# Reading an antibody interface on a UPF0033 domain-containing protein

The binder, an antibody Fv, covers a surface of this UPF0033 domain-containing protein where a helix lies beside a β-strand. The strand offers backbone groups for hydrogen bonding, and both elements mix nonpolar side chains with glutamates.

Target sequence: MKIDKKIDIRGEVCPYTFVKSKLAIEEINPGEVLEVVVDHLPAVENVPRSLENEGHEILEVSKISDEGWKIVVRKKE

Starting Fv: VH: QVQLVQSGAEVKKPGASVKVSCKASGYLFSFFAMHWVRQAPGQGLEWMGYIQPKKGEIKYNEKFKGKATMTSDTSASTAYMELSSLRSDDTAVYYCARTLYVLTYLLAYWGQGTTVTVSS VL: DIVMTQSPSTLSASVGDRVTITCKASQSIDDEFAWYQQKPGKAPKLLISDATTLQSGVPSRFSGSGSGTEFTLTISSLQPDDFATYFCQQYYTDSVTFGQGTKLEIK

The predicted pose of the binder on its target:
């Protein structure tokens, strides 16, 4: 799958994990794909839920290797 | 790393029940549908249905309505599939499988399978 | 339900051969179509998604083609590790169906 933008926000905590994810998705075009890397466990659920509530399509939420989680989201049309 | 680990093999007599578990790790369990697929000895793959924990959505293949019951426990990241009134032709390997993405029906990640043997 | 029909049921070939397996859908499913490999005693492994997209870690000798109702899996130069049963799947609807399988036997 083509990733149009990737941000690594490991070390951040809520609410900054969502704030930074929202700013990143605003920088891409509708239908484009953002990957967000986090290591704050509450963000693993909260960021995808919040982005979904804003109308974006969550594609994947999974643990990468041993160092955190990736959240993959498609920006709404 | 998405991983699905299923409960061990079961030997049952006709008329009994069995409950197969599928413990998930490496992903946000509640967001993805968990599908169940059976494979009778020497035969192909047969889709049984899915449960989507976040939406509470369950869909059964009509063939398995009344035979199979799918449940999940989000706090344990575990899906379950119970078979009732077992018959010898329920002998099969039963797989759990997670979809590739949240909103697809493409089965990308599979458990190792649970062999259920029904014999008198 | 959407019926998926694979052919052939069994295919015998030698190492180095080019082999082709086909799958037909009973209605158009666009490209919502996948190929799986299954070895004895193991779970199916996803090879190709969206009819043509090779999954990570799958050897480049595997390729998929087709859309609509007819789909093809090709192995360009058969290797010993390719001995397995192959299944197709449609995921166009929430009532998933599989083809009946093709057993690839290496001479």

All structures and effects on binding here are computed, not measured, and reflect how a structure prediction model judges the interface. Binder residues carry H: for the heavy chain or L: for the light, and target residues have no prefix. Numbering runs sequentially along each chain.

The starting contacts all come from the heavy chain. Backbone hydrogen bonds join H:Q1 and H:G26 to K63, H:L28 to V61, and H:V102 to L59. Salt bridges link H:K54 to E52 and H:R98 to E60. Each step modifies the template, the best design so far, and is compared with it.

## Step 1: H:F32Y

My prediction is that H:F32Y greatly weakens binding. In CDR-H1, H:F32 rests against E60 of the target strand. Tyrosine adds only a hydroxyl, yet the complex can no longer be modelled with confidence. Perhaps the site accommodates an extra polar group poorly.

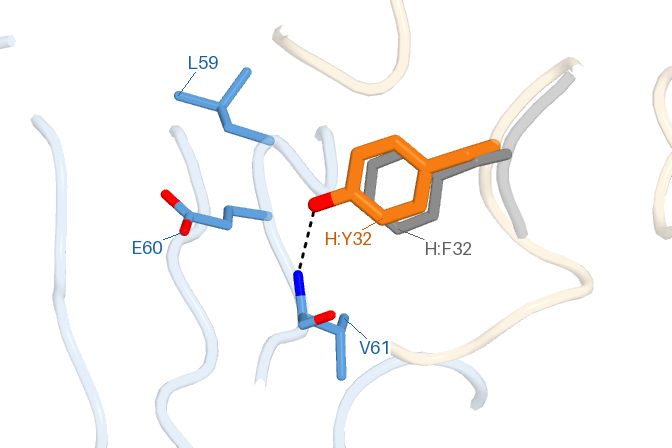
H:F32Y beside L59, E60 and V61, with the old side chain gray, the new one orange and target residues blue. Each close-up shows one of several predicted models, with close polar atoms joined by dashes; only those that persist from model to model count as bonds in the text.

## Step 2: H:G26D and H:F32D

When H:G26D and H:F32D are introduced, the predicted complex is far weaker. The template's H:G26 bonds to the K63 backbone and H:F32 lies on E60, but the variant has no reliable placement. Added negative charge may be repelled by this acidic surface, though neither substitution is isolated.

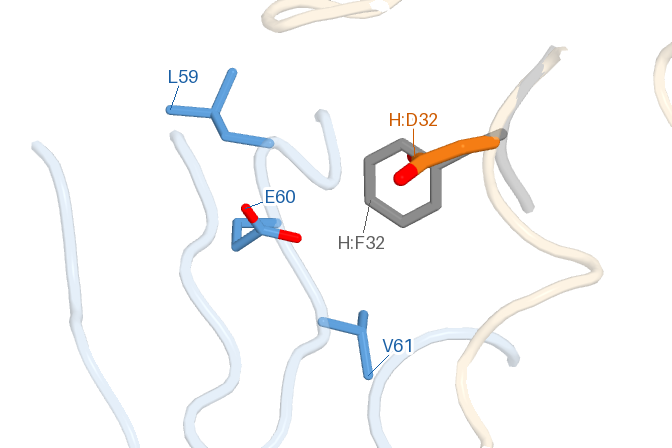
H:F32D near L59, E60 and V61, with the variant laid onto the template's pose.

## Step 3: H:F32L

H:F32L is expected to make a much poorer binder than the template. Leucine keeps the position nonpolar, but no dependable binding geometry emerges. Packing against E60 apparently needs more than hydrophobicity, possibly a flat ring.

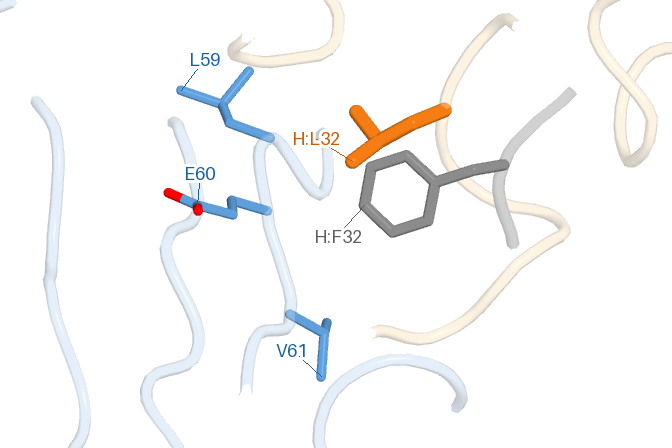
H:F32L beside L59, E60 and V61.

## Step 4: H:K54H and H:L103T

I expect H:K54H with H:L103T to strengthen binding greatly. In CDR-H2, histidine replaces the salt bridge to E52 with a hydrogen bond. In CDR-H3, threonine keeps leucine's contact with E57 and adds a hydrogen bond to it. Compact hydrogen-bond donors plausibly suit these glutamates, but the credit belongs to the pair. Both substitutions enter the template.

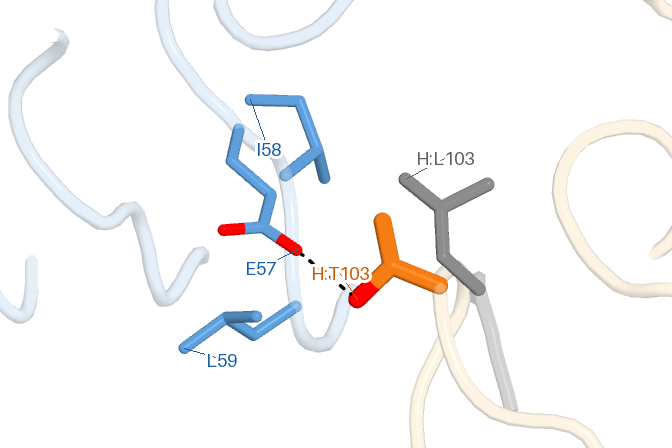
H:L103T beside E57, I58 and L59.

## Step 5: H:F31W

With H:F31W, the modelled complex is weaker. H:F31 in CDR-H1 spans helix and strand, touching P48, R49 and I58. Tryptophan keeps these partners and also reaches E52. The wider contact brings no benefit, perhaps because the larger ring fits less comfortably.

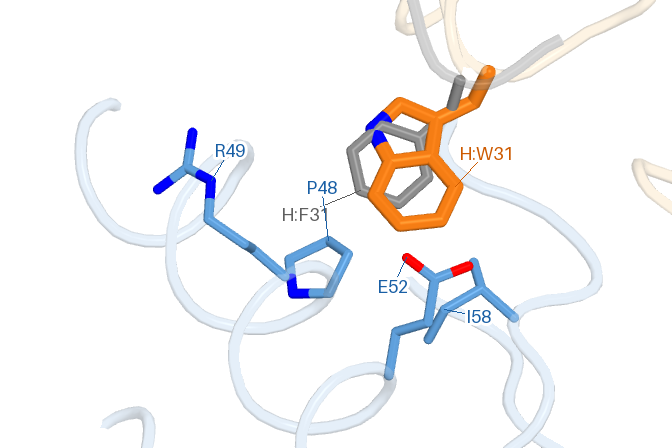
H:F31W among P48, R49, E52 and I58.

## Step 6: H:F32K

H:F32K gives a predicted binder far poorer than the template. The ring that lay on E60 is gone, and the variant's placement is uncertain. Lysine could in principle pair with glutamate, but opposite charge seems no replacement for phenylalanine's packing.

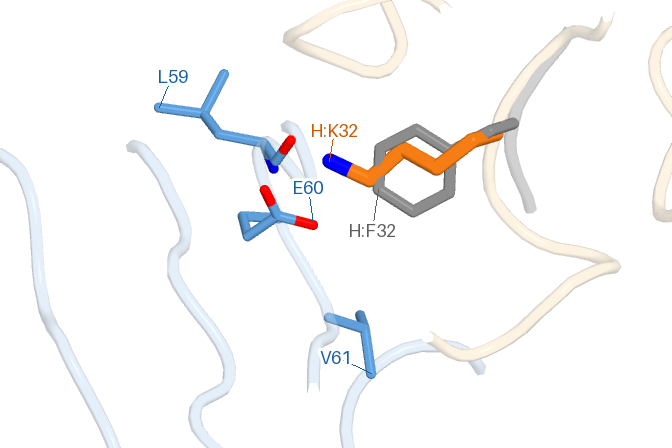
H:F32K near L59, E60 and V61, with the variant superimposed on the template's pose.

## Step 7: H:T103R

My prediction is that H:T103R weakens binding. Arginine still leans on E57, but loses threonine's hydrogen bond and forms no salt bridge in return. A short side chain may sit more easily against this part of the strand.

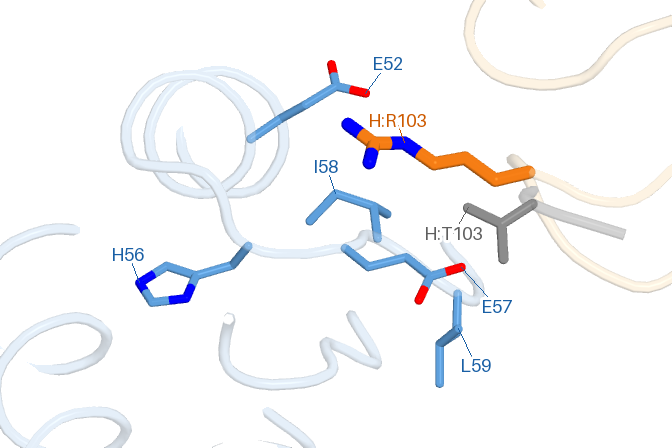
H:T103R with target residues E52, H56, E57, I58 and L59.

## Step 8: H:Y101L

When H:Y101L is introduced, the computed complex is tighter. This CDR-H3 position touches M1 and L59 before and after, so leucine may simply fit those nonpolar side chains better. Elsewhere, H:H54 now packs against E52, while H:T103 gains contact with L59 and loses its hydrogen bond to E57, which is evidently dispensable here. H:Y101L is carried forward.

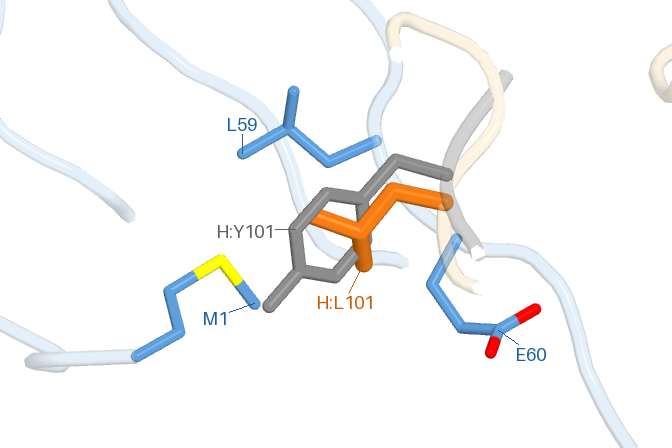
H:Y101L beside M1, L59 and E60.

## Step 9: H:L28V and H:L101W

H:L28V with H:L101W is expected to yield a much poorer binder. In CDR-H1, valine retains leucine's packing and backbone bond with V61 but loses E45. Tryptophan adds E60 to the contacts with M1 and L59, and H:F31 now touches V61. Shorter reach at one site, added bulk at the other, or both could be responsible.

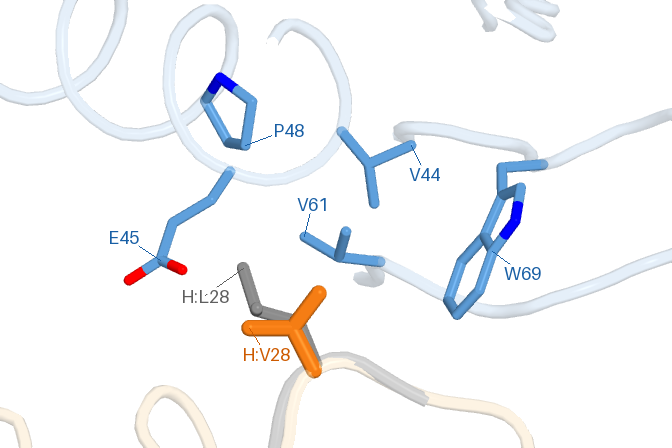
H:L28V among V44, E45, P48, V61 and W69.

## Step 10: H:F32Y and H:H54R

I expect H:F32Y with H:H54R to weaken binding sharply. Tyrosine trades packing on E60 for a hydrogen bond to the V61 backbone, and the salt bridge from H:R98 to E60 disappears. Arginine forms a salt bridge with E52 in place of histidine's hydrogen bond and packing. Disruption around E60 is a plausible cause, consistent with step 1, while arginine's share is unknown.

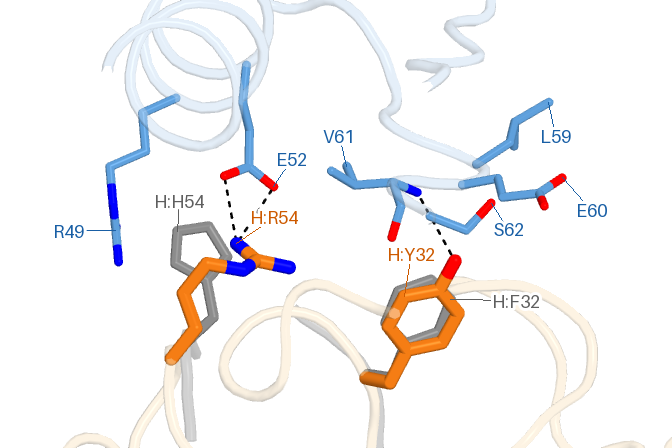
H:F32Y and H:H54R with R49, E52, E60 and V61.

## Step 11: H:Y27H and H:S30R

With H:Y27H and H:S30R in CDR-H1, the predicted complex is far weaker. In the template, H:Y27 lies against S62 and H:S30 only grazes R49. The variant cannot be placed reliably. A smaller ring might cover S62 less well, or arginine might repel R49, but the effects cannot be separated.

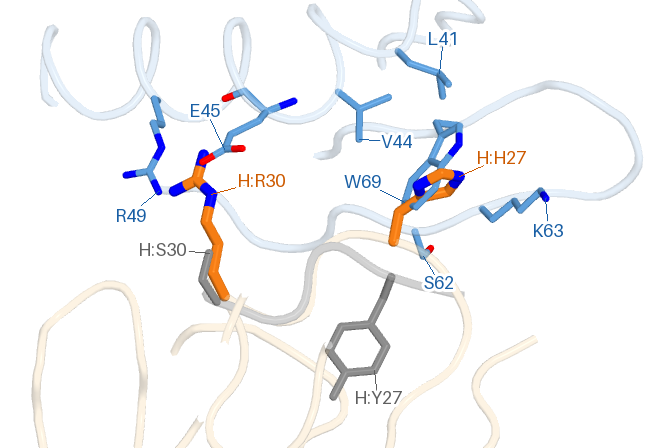
H:Y27H and H:S30R near E45, R49, S62 and K63, with the variant laid onto the template's pose.

## Step 12: H:M34T

H:M34T is predicted to make a better binder than the template. Neither residue at this CDR-H1 position touches the target consistently, so contacts do not explain the gain. An indirect effect on loop shape is possible. The template takes H:M34T.

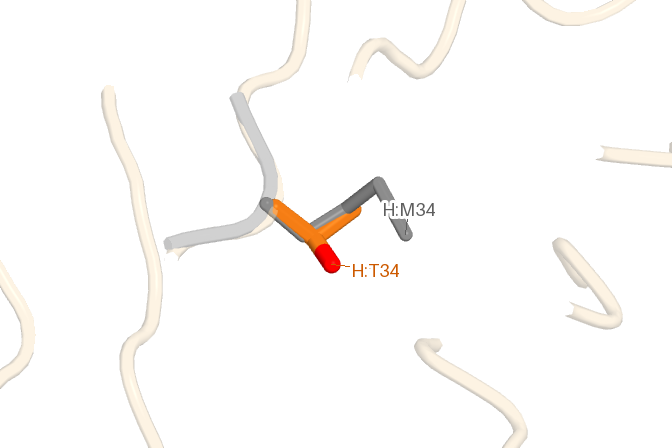
H:M34T, with no target residue close enough to be drawn.

## Step 13: H:F32L

My expectation is that H:F32L greatly weakens binding in the updated template too. Removing the ring from E60 again leaves the binding geometry unresolved. Gains elsewhere do not appear to relax the need for phenylalanine.

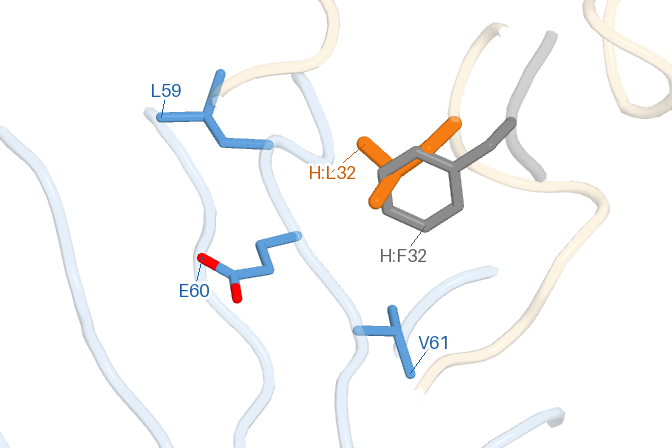
H:F32L next to L59, E60 and V61.

## Step 14: H:L28T

When H:L28T is introduced, the modelled complex is much weaker. Threonine preserves the backbone bond and packing with V61 but no longer reaches E45. Shorter, more polar and branched nearer the backbone, it probably fills leucine's space poorly.

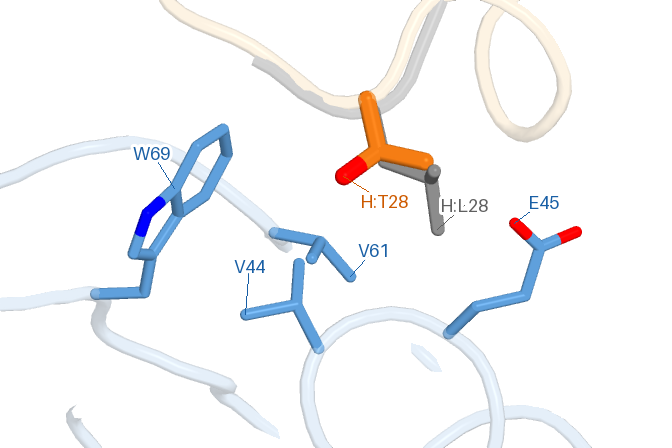
H:L28T among V44, E45, V61 and W69.

## Step 15: H:L28F

H:L28F is expected to give a far poorer binder. Like leucine, phenylalanine touches E45 and V61 and keeps the backbone bond. These unchanged contacts do not explain the loss, which may reflect side-chain shape.

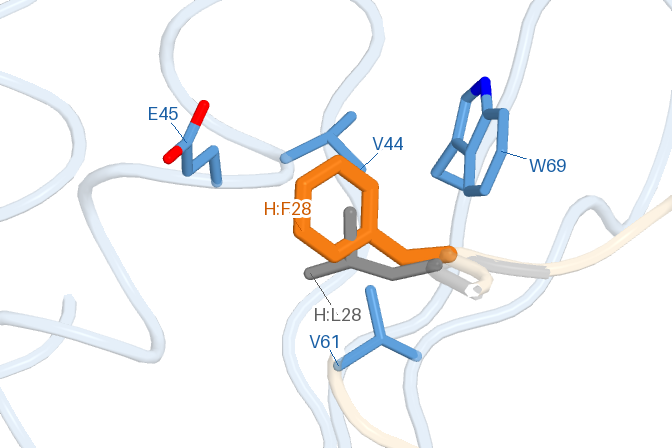
H:L28F among V44, E45, V61 and W69.

## Step 16: H:L28V

I predict that H:L28V alone weakens binding greatly. This time valine keeps leucine's contacts with both E45 and V61, including the backbone bond, and H:F31 again gains V61. Losing E45 therefore cannot be the general explanation at this position. A need for leucine's particular shape fits all the variants better.

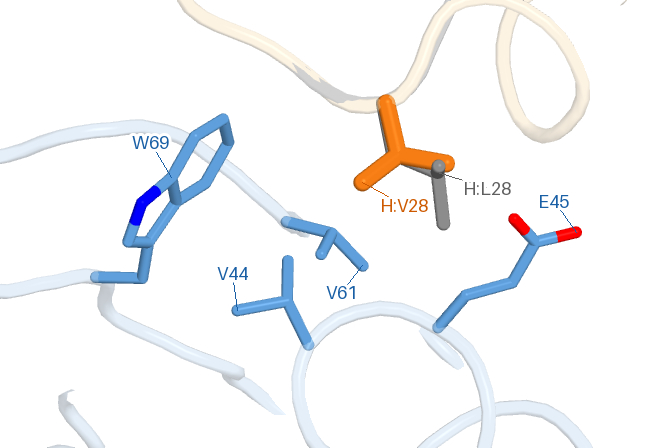
H:L28V among V44, E45, V61 and W69.

## What this target wants from a binder

The best design is the template from step 12, carrying H:M34T, H:K54H, H:Y101L and H:L103T. Its interface is confidently modelled, and its predicted binding is far stronger than that of the start.

Final Fv: VH: QVQLVQSGAEVKKPGASVKVSCKASGYLFSFFATHWVRQAPGQGLEWMGYIQPHKGEIKYNEKFKGKATMTSDTSASTAYMELSSLRSDDTAVYYCARTLLVTTYLLAYWGQGTTVTVSS VL: DIVMTQSPSTLSASVGDRVTITCKASQSIDDEFAWYQQKPGKAPKLLISDATTLQSGVPSRFSGSGSGTEFTLTISSLQPDDFATYFCQQYYTDSVTFGQGTKLEIK

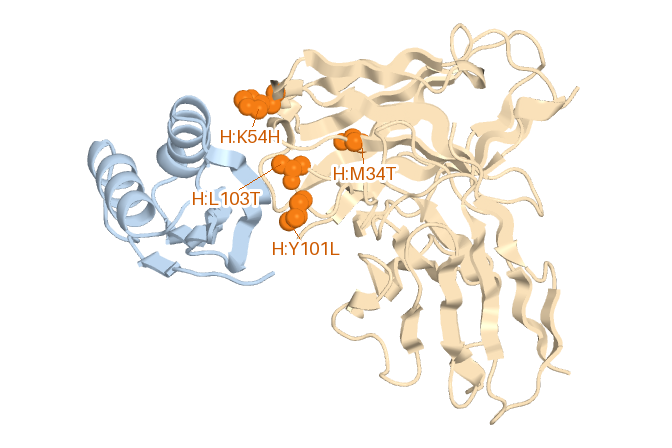
The final complex, with the target pale blue, the binder pale orange and side chains that differ from the start as orange spheres.

The predictions favor a binder that holds the target strand through backbone hydrogen bonds from H:G26, H:L28 and H:V102, with H:Y27 against S62. The clearest side-chain preferences are leucine at H:28, against E45 and V61, and phenylalanine at H:32, against E60, which also pairs with H:R98.

They also favor phenylalanine over tryptophan at H:31, leucine over tyrosine at H:101, and threonine over methionine at H:34, away from the interface. Histidine at H:54 and threonine at H:103, facing E52 and E57, are favored as a pair.

The predictions argue against changing H:28 or H:32, even conservatively, against enlarging side chains merely to add contact, and against adding a positive charge just because a glutamate is nearby.